Fitting a minibinder to a DUF427 protein

How can a small helical protein cover a surface where aromatic rings and prolines lie among charged groups? Nonpolar surfaces gain from burial, while charges pay for losing water. That is the problem posed by this site on a bacterial DUF427 domain-containing protein, here paired with a 63-residue minibinder. Every structure and binding verdict below comes from computation, not experiment.

Target sequence: MNRKIGEARHVGPDMTSRPVLEPTAEHPITVTPTGRHVTVRVNGTVIAETDDALTLKEASYPPVQYIPLADVDGSVLRRSDTTTYCPYKGEANYYSLEFGSGSEGAALDDAIWTYEQPYPAVADIAGRVAFYPDKAEITVA

Starting binder: RTYEEIYKEAEKKFKENRNNIEKLKEFLREMGLKEKDVEKYAKEALKSPQYFNKLVDKIFELQ

Structure prediction before any mutation:
Amino acid sequence: MNRKIGEARHVGPDMTSRPVLEPTAEHPITVTPTGRHVTVRVNGTVIAETDDALTLKEASYPPVQYIPLADVDGSVLRRSDTTTYCPYKGEANYYSLEFGSGSEGAALDDAIWTYEQPYPAVADIAGRVAFYPDKAEITVA
Amino acid sequence: RTYEEIYKEAEKKFKENRNNIEKLKEFLREMGLKEKDVEKYAKEALKSPQYFNKLVDKIFELQ
Repeated sequence: MNRKIGEARHVGPDMTSRPVLEPTAEHPITVTPTGRHVTVRVNGTVIAETDDALTLKEASYPPVQYIPLADVDGSVLRRSDTTTYCPYKGEANYYSLEFGSGSEGAALDDAIWTYEQPYPAVADIAGRVAFYPDKAEITVA
Repeated sequence: RTYEEIYKEAEKKFKENRNNIEKLKEFLREMGLKEKDVEKYAKEALKSPQYFNKLVDKIFELQ
């Protein structure tokens, strides 16, 4: 047994009951090129910068920038065991931000999410990540 | 209860009560969240679909 009981809690709900839903007029989703320069900062430090972001608009939520993973500073990324599930988008995986040993930056757990195998309705966000706006400053110019 | 049933109920509750956090907190209490968590979870889920998804996962685990 390579895991103890209870550690599976970092994975989203069990696959046996996970529905797949298509966007509707009541829950619309669109993914379009942002068309502007996007910069992401944490505590004043630029950690991502791109001209190739996609904007995902979902229902009544604020738009979300999806940034190519290759445009993120990989030296501060640490893959997390956390997953969540969206019936429209699929399973999300997470990254934490770590800025050297023992720094304040090392405490930004699960600040970034990604859909590694997004469902067809949002297929274009594959290979991209998004940032929580309360954990990073996102500027769309 | 299935994940789909929980997701749809939570989605409807949050859409209908976006300006009534007390109703959202009561819903979360009914779903089994601890009193210490209900205000934080309600506020987060109103702001972001990613936090909302995390909340639904939590509710499902509590069932």

Each design is made from, and compared with, the best so far, called the parent sequence.

What does aspartate do in place of the binder's Pro49, which sits in helix 4 against the target's Tyr61?

Result: The design is predicted to bind more tightly and becomes the parent sequence. Asp49 still touches Tyr61 and forms a salt bridge with target Lys89, which probably outweighs repulsion from target Glu58.

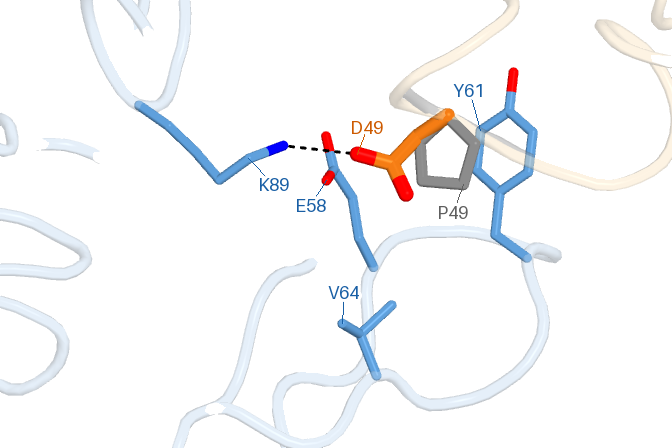
Aspartate (orange) in place of Pro49 (gray), with target Glu58, Tyr61 and Lys89 (blue). Only one of the repeated predictions is pictured each time, with dashes for its possible hydrogen bonds; the text follows the consensus of the predictions, so the two can differ.

How does methionine fare in place of Tyr7, a helix 1 residue resting on target Pro87 and Tyr88?

Result: The predicted effect is strongly negative. Met7 reaches Pro87 but not Tyr88, suggesting that a broad ring is needed to span both.

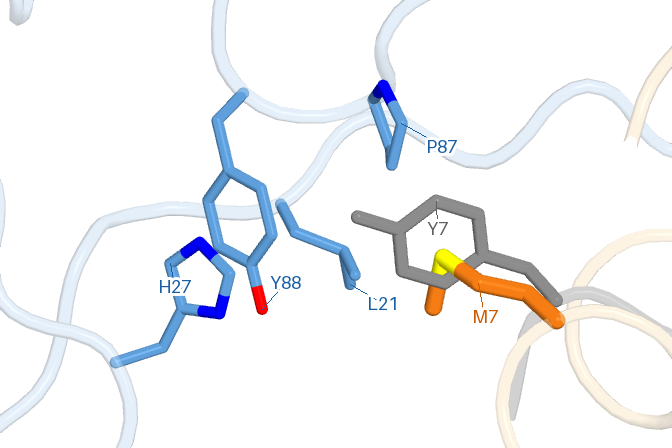
Methionine in place of Tyr7, with target Pro87 and Tyr88.

In helix 4, the binder's Gln50 lies against target Trp113, Tyr115 and Tyr132, hydrogen bonding to Tyr115. What happens with tyrosine in its place?

Result: Binding is far less likely, by the model, which finds no reliable placement for the binder. The ring may be too bulky for this pocket.

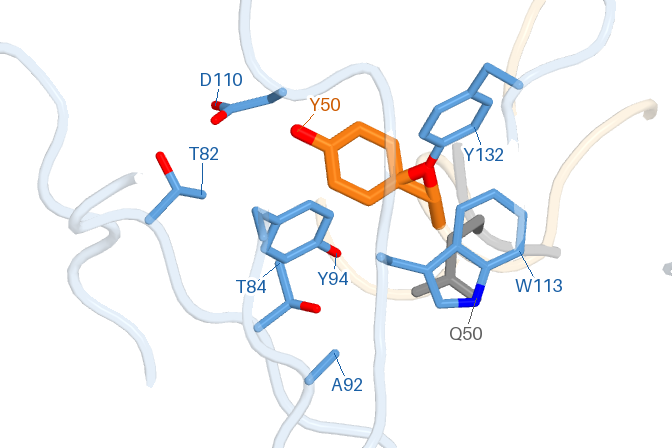
Tyrosine in place of Gln50, with target Tyr94, Trp113 and Tyr132.

What about asparagine in place of Glu4, which touches target Pro19 from helix 1?

Result: This design is predicted to bind more weakly. Asn4 still meets Pro19, but the binder's Tyr3 no longer does, a possible cause.

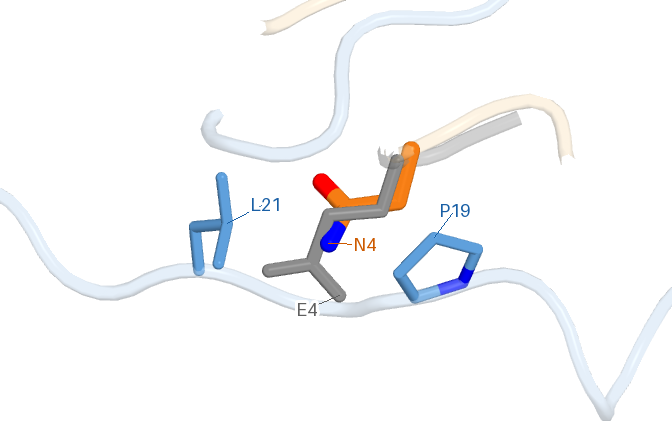
Asparagine in place of Glu4, with target Pro19 and Leu21.

What follows from arginine in place of Lys54, a helix 4 residue lying on target Thr84 and Tyr94?

Result: Predicted binding is about the same, so the parent sequence stays. Arg54 keeps Thr84 and trades Tyr94 for a salt bridge to target Asp110, perhaps an even exchange.

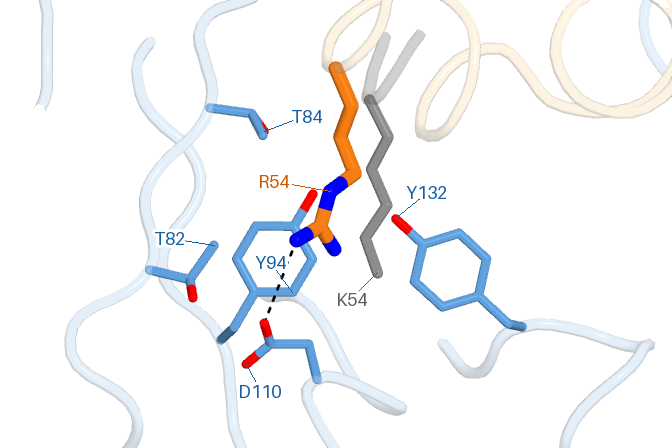
Arginine in place of Lys54, with target Thr84, Tyr94 and Asp110.

The binder's Ala45, in helix 3, only grazes target Tyr61. How does leucine do in its place?

Result: The predicted effect is negative. Leu45 finds no lasting partner on the target. Contacts shift elsewhere, with binder Phe14 reaching Tyr61, but they do not clearly explain the decline.

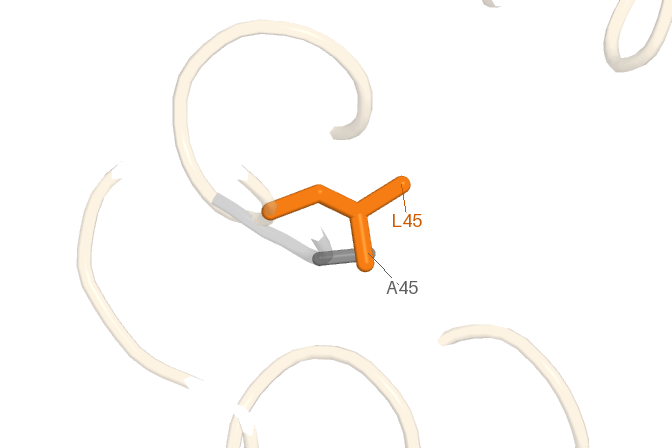
Leucine in place of Ala45, with no target residue near enough to show.

What comes of isoleucine in place of Tyr7, the ring on target Pro87 and Tyr88?

Result: Binding is less likely, by the model. Ile7 touches only Pro87, and binder Glu11 loses its hydrogen bond to target His27. As with methionine, the missing Tyr88 contact is a plausible cause.

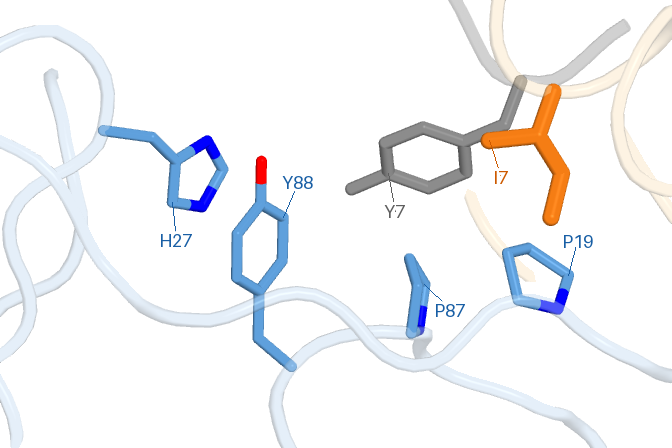
Isoleucine in place of Tyr7, with target His27, Pro87 and Tyr88.

The binder's loop residue Arg18 brushes target Ser60, while Gln50 sits among the target's aromatic rings. What if leucine stands in place of Arg18 and valine in place of Gln50?

Result: The design is predicted to bind much more weakly. Leu18 makes no stable target contact, and Val50 keeps target Trp113 and Tyr132 but misses Tyr115. Valine may be too short, though either change could contribute.

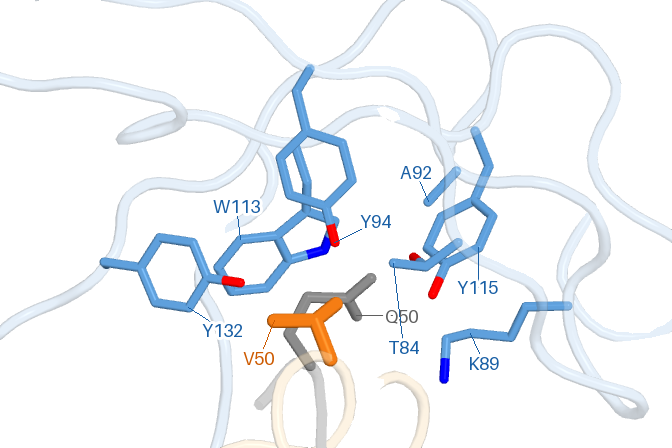
Valine in place of Gln50, with target Trp113, Tyr115 and Tyr132.

The binder's Ser48, in a loop, skims target Tyr61 and Tyr132, and Lys54 contacts target Thr84 and Tyr94. What about isoleucine in place of Ser48 with aspartate in place of Lys54?

Result: Their predicted effect is negative. Ile48 reaches target Trp113 and Pro133, while Asp54 keeps only Thr84. Binder Gln50 loses its packing against target Tyr115, and binder Asn53 against target Tyr85, which may outweigh the gains.

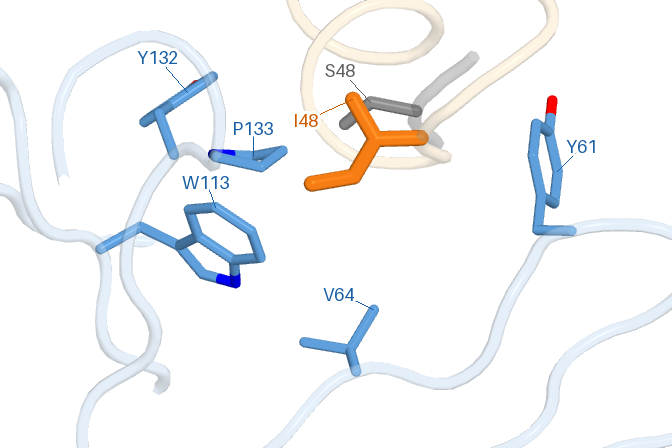
Isoleucine in place of Ser48, with target Trp113, Tyr132 and Pro133.

Glu44 in binder helix 3 lies near the like-charged target Asp134, and Asn53 in helix 4 touches target Tyr85 and Cys86. What happens with lysine in place of Glu44 and phenylalanine in place of Asn53?

Result: By the model, binding is much less likely, and no dependable complex emerges. Phenylalanine might crowd the target, but the changes cannot be judged separately.

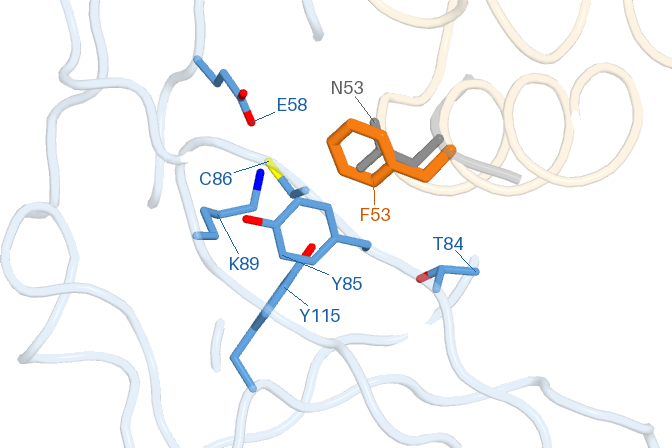
Phenylalanine in place of Asn53, with target Tyr85 and Cys86.

How does isoleucine fare in place of Gln50, against target Trp113, Tyr115 and Tyr132?

Result: Much weaker binding is predicted. Ile50 touches target Tyr94, Trp113 and Tyr132 but, like valine, misses Tyr115. Branching near the backbone seems a poor fit here.

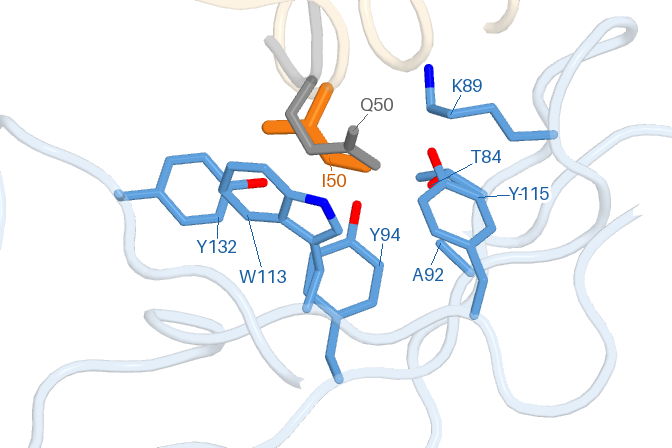
Isoleucine in place of Gln50, with target Tyr94, Trp113, Tyr115 and Tyr132.

What does methionine do in place of Ser48, which lightly touches target Tyr61 and Tyr132?

Result: The design is predicted to bind more weakly. Met48 lies on target Trp113, Tyr132 and Pro133, yet binder Gln50 and Asn53 lose the same packing as with Ile48. Bulk in this loop may nudge helix 4 out of position.

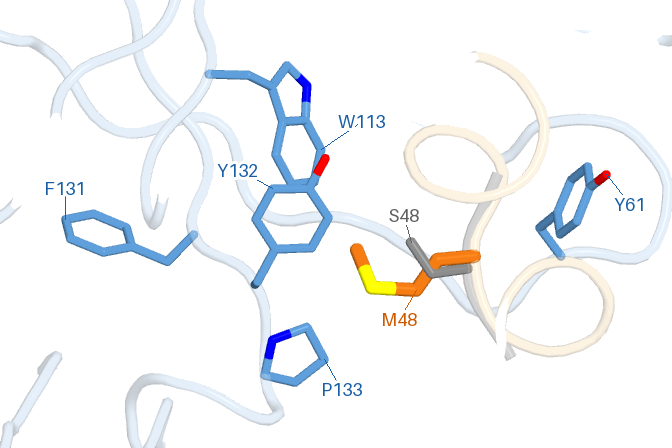
Methionine in place of Ser48, with target Trp113, Tyr132 and Pro133.

In helix 4, Tyr51 rests on target Tyr132 and Asp134, hydrogen bonding to the latter, and Phe52 grazes target Tyr61. What about glutamine in place of Tyr51 plus arginine in place of Phe52?

Result: The predicted effect is strongly negative, with no trustworthy bound arrangement. Removing both rings could disturb the interface, the binder's own fold, or both.

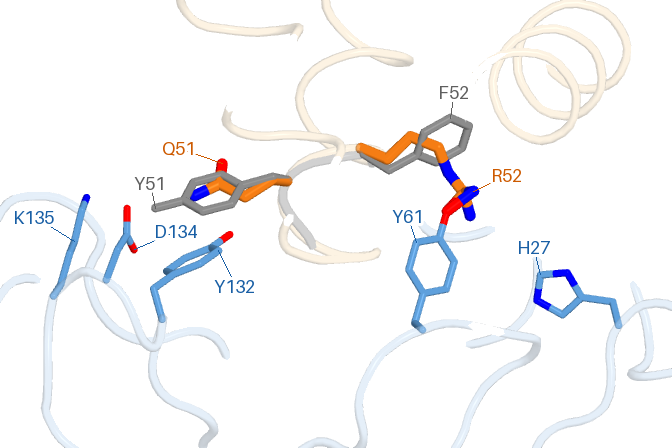
Glutamine and arginine in place of Tyr51 and Phe52, with target Tyr61, Tyr132 and Asp134.

What follows from methionine in place of Gln50, the hydrogen-bonding partner of target Tyr115?

Result: The design is predicted to bind more tightly, and Met50 joins Asp49 in the parent sequence. The hydrogen bond goes, but contact with target Trp113, Tyr115 and Tyr132 remains. A flexible, unbranched chain probably matches glutamine's reach while being easier to bury among rings.

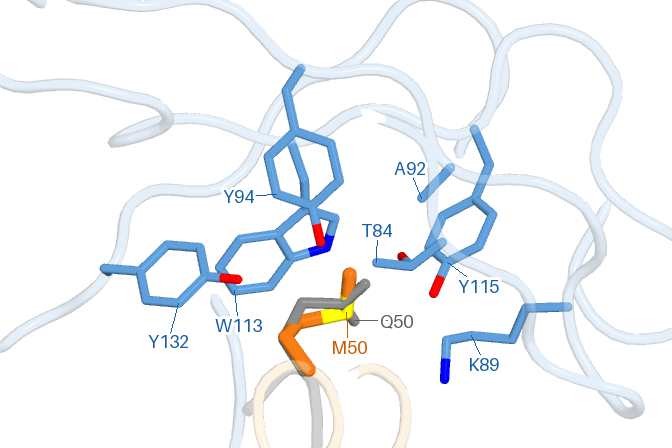
Methionine in place of Gln50, with target Trp113, Tyr115 and Tyr132.

The binder's Phe52 now rests against target Tyr61. How does leucine do in its place?

Result: Binding becomes far less likely, by the model, and the binder's placement is uncertain. The ring may both engage Tyr61 and support the binder's helices.

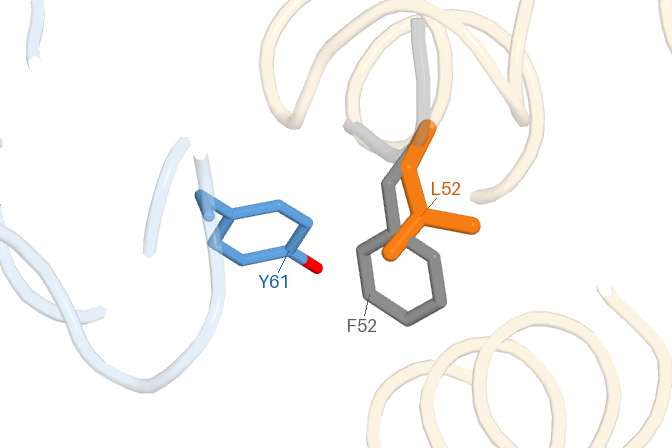
Leucine in place of Phe52, with target Tyr61.

With Met50 present, what is the effect of isoleucine in place of Tyr7, which still covers target Pro87 and Tyr88?

Result: This design is predicted to bind much more weakly. Ile7 again misses Tyr88, and hydrogen bonds vanish from binder Glu11 to target His27 and from binder Lys15 to the target's Glu26 backbone. Tyrosine may help hold helix 1 in position.

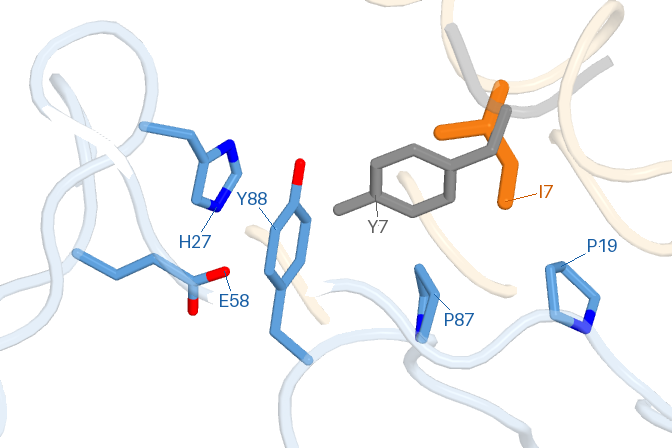
Isoleucine in place of Tyr7, with target Pro19, His27, Pro87 and Tyr88.

Asp37, in binder helix 3, has no regular target partner, while Lys54 lies on target Thr84 and Tyr94. What happens with glutamate in place of each?

Result: The predicted effect is positive, and both changes are kept. Glu37 has no lasting target contact, and Glu54 only brushes target His10 and Thr84. However, binder Asp57 now touches and hydrogen bonds to His10, and binder Tyr3 reaches target Pro13. The benefit may be indirect, and neither change can be credited alone.

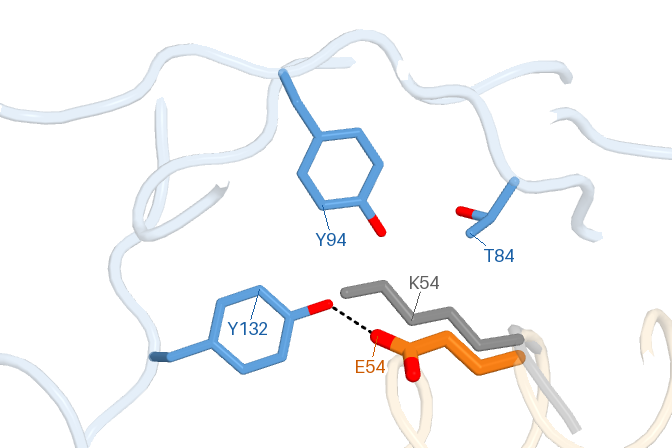
Glutamate in place of Lys54, with target Thr84, Tyr94 and Tyr132.

That design, carrying Glu37, Asp49, Met50 and Glu54, is the best overall. It is predicted to bind far more tightly than the starting binder, through a confidently modelled interface.

Final binder: RTYEEIYKEAEKKFKENRNNIEKLKEFLREMGLKEKEVEKYAKEALKSDMYFNELVDKIFELQ

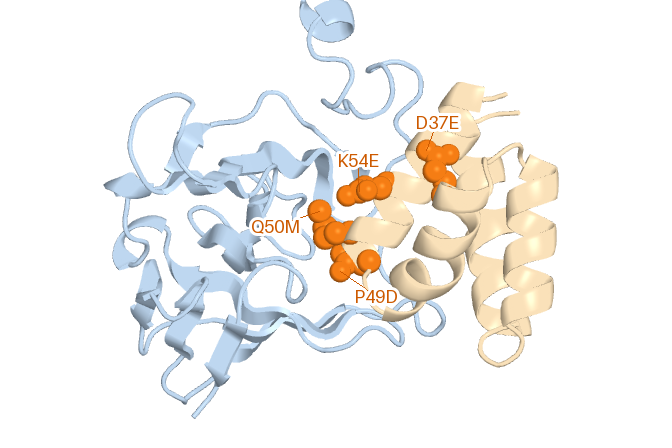
The final complex, with the target pale blue, the binder pale orange and side chains that differ from the start as orange spheres.

What does this target want from a binder? In helix 4, the predictions favor aspartate at position 49 beside target Lys89, flexible, nonpolar methionine at 50 among target Trp113, Tyr115 and Tyr132, and phenylalanine at 52. Keeping Tyr51 and Asn53, and using glutamate at 37 and 54, also looks favorable, though that evidence comes from paired changes. In helix 1, they favor tyrosine at 7 across target Pro87 and Tyr88, and glutamate at 4, with binder Tyr3, Glu11 and Lys15 supplying hydrogen bonds.

The predictions argue against tyrosine or side chains that branch near the backbone at binder position 50, losing the rings at 7 or 52, and larger nonpolar residues at 45 or 48. Added contact seems worth little here if it unseats the packing already in place.